# Substitutions in an antibody Fv against a VRR-NUC domain-containing protein

The target is a VRR-NUC domain-containing protein from Agathobacter rectalis.

Target sequence: MQEKDIEKKLRIGIKGIGGLCLKWVSPGYTGVPDRMILLPGGIIRFAELKAPGKTERKRQIVVQRILRHMGFIVYNSVDSVDKVQHIVAECKEVIQHNE

Starting Fv, numbered sequentially along each chain: VH: QVQLQQPGTELVKPGASVKLSCKASGYTFTDYFIHWVKQRPGQGLEWIGHINTKKGRANYNEKFKRMATLTVDKSSSTAYMQLSSLTSEDSAVYYCARAEKRPNGVMDYWGQGTSVTVSS VL: EIQMTQTTSSLSASLGDRVTISCRASQDIFKFLNWYQQKPDGTVKLLIYYTSKLQSGVPSRFSGSGSGTDYSLTISNLEQEDIATYFCQQDFTLPLTFGGGTKLEIK

All structures and binding effects here are computed, and none of the binders has been made or assayed.

## Light F92R and T93S

With light F92R and T93S in CDR-L3, predicted affinity falls sharply. In the starting design, light F92 lies against target G13, G16 and I17, while light T93 grazes G16. The variant has no reliable modelled pose. Glycines leave a flat patch on a helix, which probably suits an aromatic ring better than a charged arginine, although neither substitution is isolated.

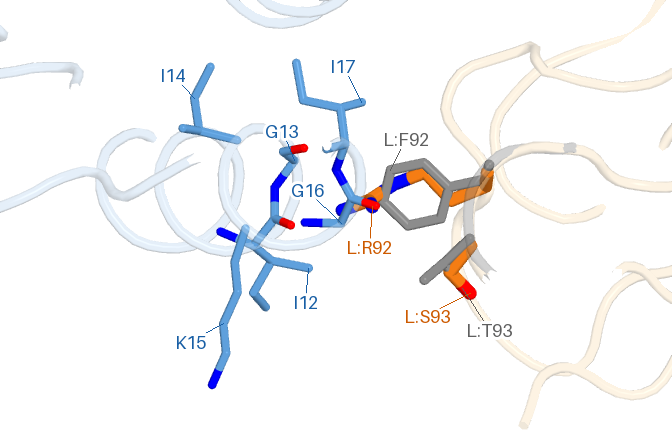
Light F92R and T93S laid onto the earlier pose near target G13, G16 and I17, with old side chains gray, new ones orange and target residues blue. In every panel, a dashed line is a polar contact in that particular model; the text follows the consensus of the predictions, so the two can differ.

## Heavy N104R

Heavy N104R in CDR-H3 leaves predicted affinity about the same. The asparagine only brushes target K92, whereas the arginine hydrogen-bonds to target Q96 and forms a salt bridge with E99. Heavy R102 also gains contacts, but light F32 loses target V88, which may offset the gains. The starting sequence remains the working design.

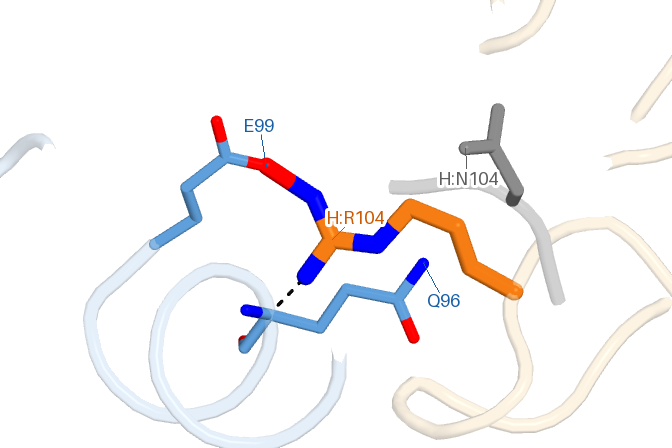
Heavy N104R beside target Q96 and E99, with the old binder laid onto the new pose.

## Light D28L and F92Y

The variant with light D28L and F92Y comes out far behind in the prediction and cannot be placed with confidence. Leucine cannot keep the salt bridge from light D28, in CDR-L1, to target K9, and tyrosine brings a hydroxyl to the nonpolar patch around target G13 and I17. Either change could be responsible.

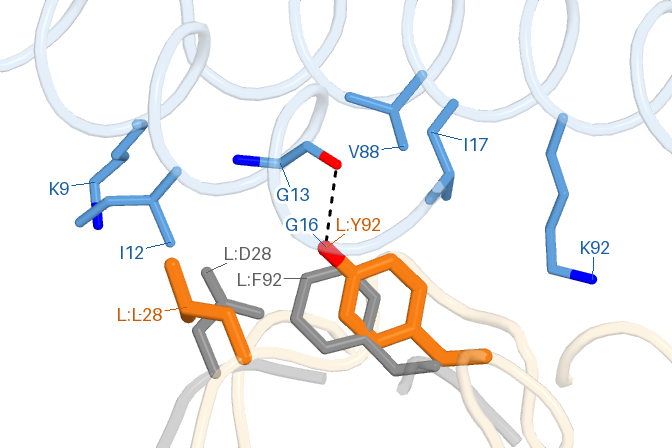
Light D28L and F92Y with target K9, G13, G16 and I17.

## Heavy R102T with light Y50T and F92Q

Predicted affinity is much lower with heavy R102T, light Y50T and light F92Q, and no dependable pose emerges. The original side chains meet target Q96, Q85 and A89, and the glycine patch, respectively. Every variant replacing light F92 fares very poorly, which suggests that its ring matters, but each carries other substitutions too.

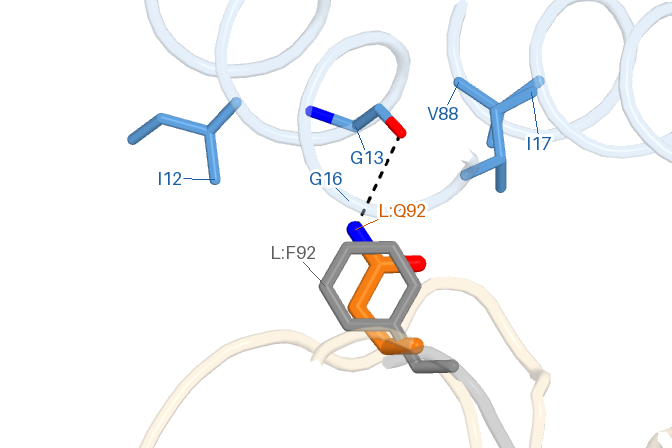
Light F92Q among target I12, G13, G16, I17 and V88.

## Light F30M and Y50L

Light F30M and Y50L together lower predicted affinity. The methionine keeps target G13 and V88 but loses the ring's packing against K9 and Q85. The leucine, in CDR-L2, gives up the tyrosine's hydrogen bond to target Q85 and its contact with A89. Broad aromatic side chains seem to cover these helices better than aliphatic ones.

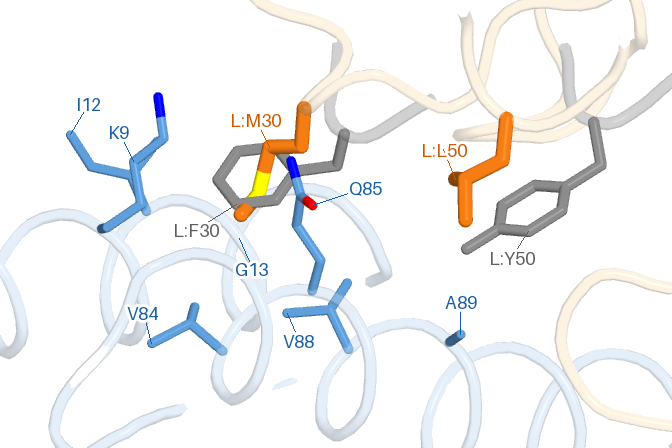
Light F30M and Y50L with target K9, G13, Q85, V88 and A89.

## Heavy P103R

With heavy P103R in CDR-H3, predicted affinity rises. The proline has no steady target contact, and the arginine only skims target Q96. However, heavy N104 now hydrogen-bonds to Q96 and takes over from heavy R102 in resting against it, so removing the rigid proline may let the loop settle differently. This variant becomes the working design.

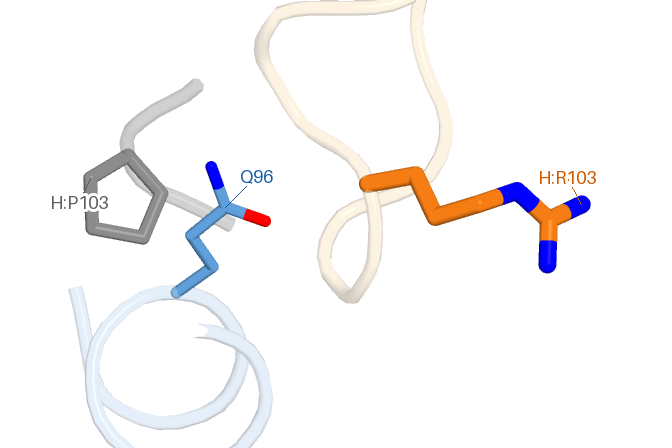
Heavy P103R near target Q96, with the old binder laid onto the new pose.

## Light T93Q

Light T93Q comes out level in the prediction and is not kept. Glutamine preserves the hydrogen bond to the backbone of target G16 and adds packing there. Meanwhile, light F30 and Y50 lose their hydrogen bonds to target Q85, possibly cancelling the benefit.

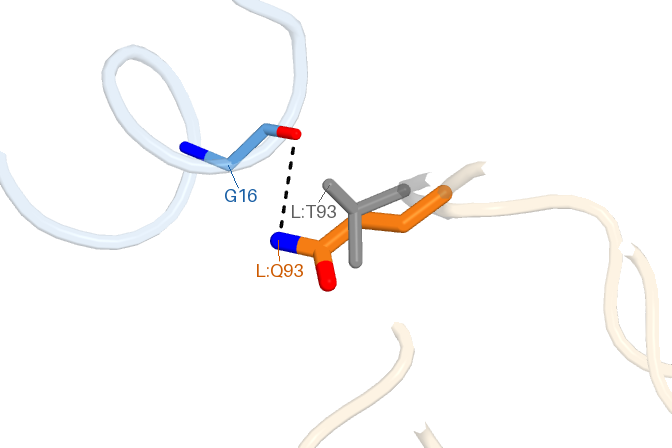
Light T93Q beside target G16.

## Light K31Q

Predicted affinity is essentially unchanged by light K31Q in CDR-L1. Both side chains lie against target Q85, so this contact does not appear to need a positive charge. The working design retains lysine.

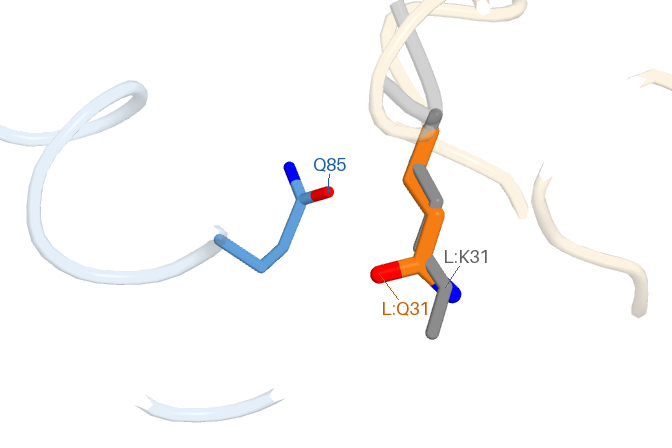
Light K31Q beside target Q85.

## Heavy E100G and N104R with light K31T

Combining heavy E100G, heavy N104R and light K31T puts the variant behind in the prediction. Heavy position 100 makes no steady target contact either way. Heavy R104 trades a hydrogen bond to target Q96 for a salt bridge with E99, and heavy N52 loses its bond to the E99 backbone. Light T31 scarcely reaches target Q85, and light F30 lets go of it. These losses may outweigh the new charge pair.

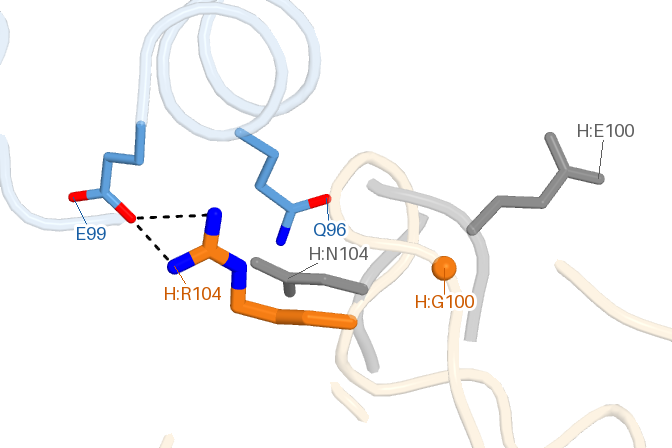
Heavy N104R and E100G with target Q96 and E99.

## Heavy N52Y and N104S with light F32Q

Predicted affinity falls steeply with heavy N52Y, heavy N104S and light F32Q. In the working design, these asparagines hydrogen-bond to target E99 and Q96, and light F32 sits against target A89 and K92. The variant has no trustworthy pose, so the cost of altering the polar contacts cannot be separated from that of removing the ring.

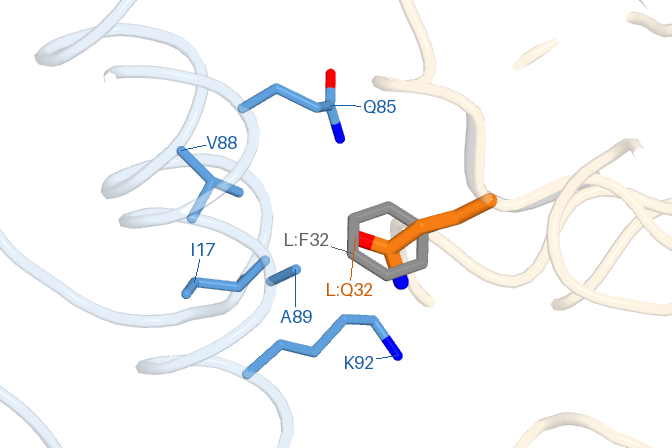
Light F32Q laid onto the earlier pose near target V88, A89 and K92.

## Light F32Y

Light F32Y makes little difference to predicted affinity and is not adopted. The ring still lies along target K92, although contact with A89 lapses. An added hydroxyl appears tolerable here.

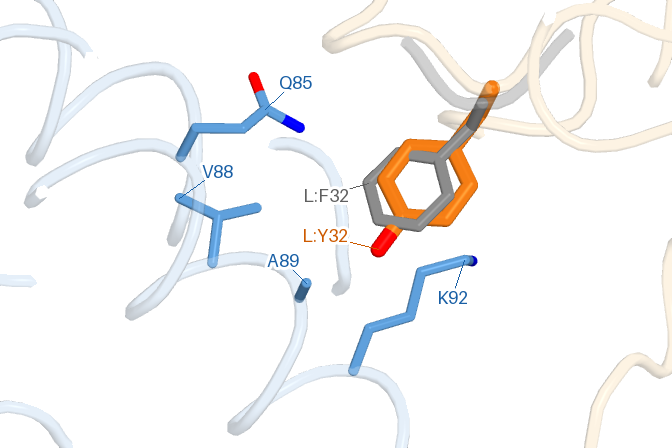
Light F32Y with target Q85, V88, A89 and K92.

## Heavy N104R with light K31T

Predicted affinity is lower with heavy N104R and light K31T. The arginine again pairs with target E99 at the expense of the Q96 hydrogen bond, while the threonine keeps contact with target Q85. Heavy N52 again releases E99, and light F30 releases Q85. The earlier setback with this pair therefore does not require heavy E100G.

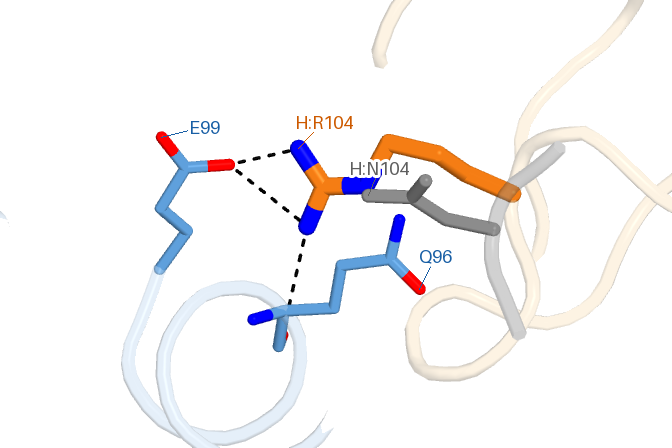
Heavy N104R beside target Q96 and E99.

## Heavy F33A, E100G and N104R

Heavy F33A, E100G and N104R roughly tie with the working design in the prediction and are set aside. Alanine removes the CDR-H1 ring's contact with target E99, which forms a salt bridge with heavy R104, and heavy G100 stays off the target. Heavy R103 gains a salt bridge to target E93, perhaps balancing the contacts that heavy N52 and light F30 again lose.

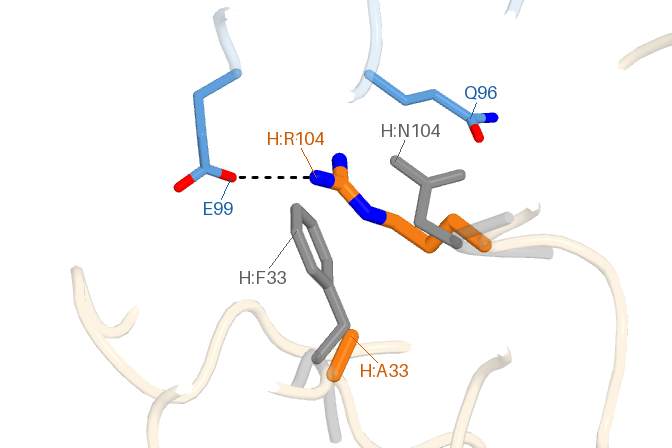
Heavy N104R and F33A with target Q96 and E99.

## Heavy Y32R and F33A with light T93Q

The variant with heavy Y32R, heavy F33A and light T93Q comes out ahead in the prediction. Neither new heavy residue steadily touches the target, but heavy K55 gains a hydrogen bond to the backbone of target E99, and heavy R103 pairs with target E93. Light Q93 adds packing at target G16, while light F30 and Y50 lose their bonds to target Q85.

Since light T93Q alone is neutral, the heavy substitutions probably contribute, perhaps by making room and adding positive charge near the target's acidic end. All three enter the working design.

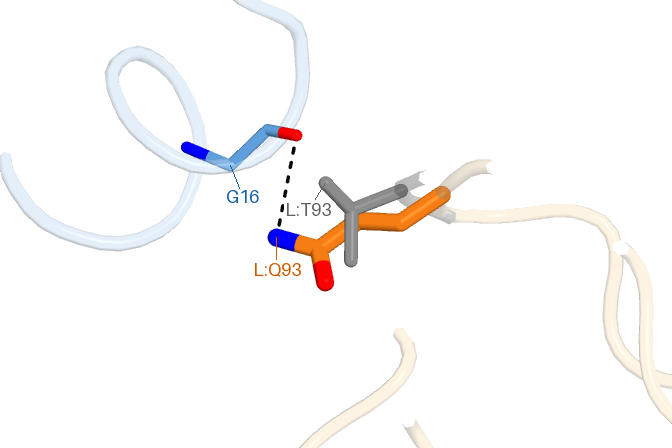
Light T93Q beside target G16.

## Heavy N104R with light K31T, on the updated design

Heavy N104R and light K31T now raise predicted affinity, and both are carried forward. The arginine keeps the asparagine's backbone hydrogen bond and packing with target Q96 while adding the E99 salt bridge. The threonine only grazes target Q85. The light F30 contacts with Q85 that this pair previously cost are already absent, and heavy A33 may leave more room for arginine, so the salt bridge plausibly comes at a lower price.

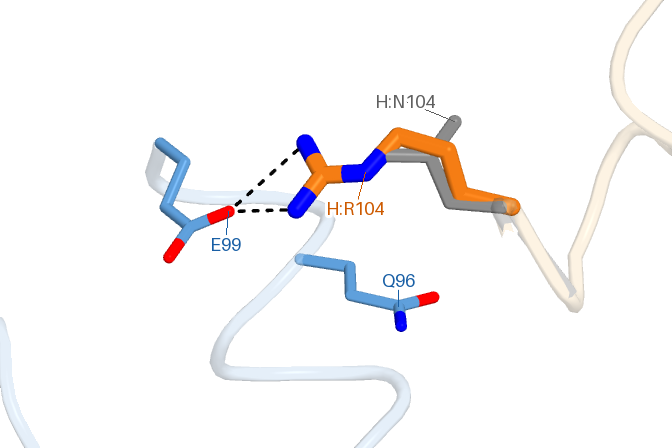
Heavy N104R beside target Q96 and E99.

## Heavy R104K

Predicted affinity holds steady with heavy R104K. Lysine reproduces the contacts with target Q96 and the salt bridge with E99, suggesting that a long, positively charged side chain is enough. The working design keeps arginine.

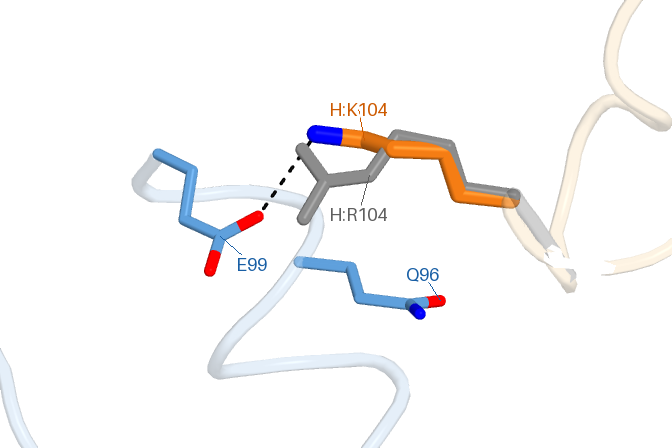
Heavy R104K beside target Q96 and E99.

## Light T31Y

Light T31Y comes out behind in the prediction. Tyrosine turns a marginal contact with target Q85 into packing and a hydrogen bond, and the light F92 backbone gains a bond to target K92. These added contacts do not explain the decline.

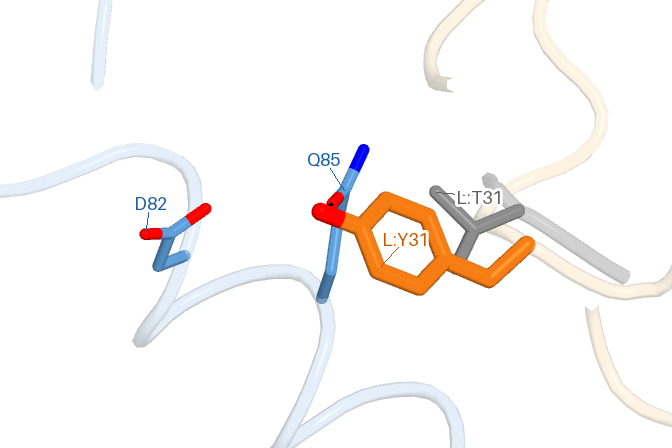
Light T31Y near target D82 and Q85.

## Light D91Q

With light D91Q in CDR-L3, predicted affinity is far lower. The backbone hydrogen bond to target K92 persists, and light F92 gains one as well, so the contacts offer no explanation. The aspartate's negative charge may complement K92, or its side chain may hold the loop in shape.

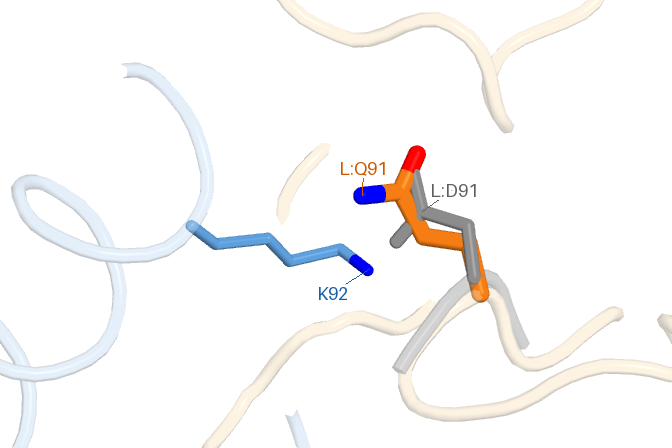
Light D91Q beside target K92.

## The final design

The best design carries heavy Y32R, F33A, P103R and N104R with light K31T and T93Q. Its predicted affinity is far higher than that of the starting Fv, and its interface is modelled with confidence.

Final sequence: VH: QVQLQQPGTELVKPGASVKLSCKASGYTFTDRAIHWVKQRPGQGLEWIGHINTKKGRANYNEKFKRMATLTVDKSSSTAYMQLSSLTSEDSAVYYCARAEKRRRGVMDYWGQGTSVTVSS VL: EIQMTQTTSSLSASLGDRVTISCRASQDIFTFLNWYQQKPDGTVKLLIYYTSKLQSGVPSRFSGSGSGTDYSLTISNLEQEDIATYFCQQDFQLPLTFGGGTKLEIK

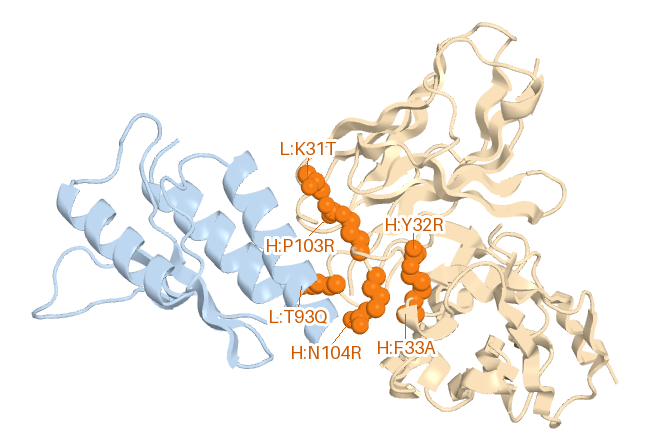
The whole final complex, with the target pale blue, the binder pale orange and side chains that differ from the start as orange spheres.

## What the predictions favor

On the light chain, the predictions favor aromatic rings over the target's helices: light F92 on target G13, G16 and I17, light F30 on target K9, I12 and G13, light F32 or Y32 along target K92, and light Y50 at target A89. They also favor aspartates near lysines, with light D28 at target K9 and light D91 at target K92. Of these residues, only D91 is shown to matter by a lone substitution.

On the heavy chain, they favor positive side chains facing target E93 and E99. Arginine outperforms proline at heavy 103. Arginine or lysine at heavy 104 holds target Q96 while reaching E99, although the gain appears only alongside light K31T and after heavy Y32R, heavy F33A and light T93Q are in place.

The predictions argue against replacing light F92, removing the other light-chain rings or either aspartate, and placing tyrosine at light 31. Extra contact with target Q85 is not in itself a route to higher predicted affinity.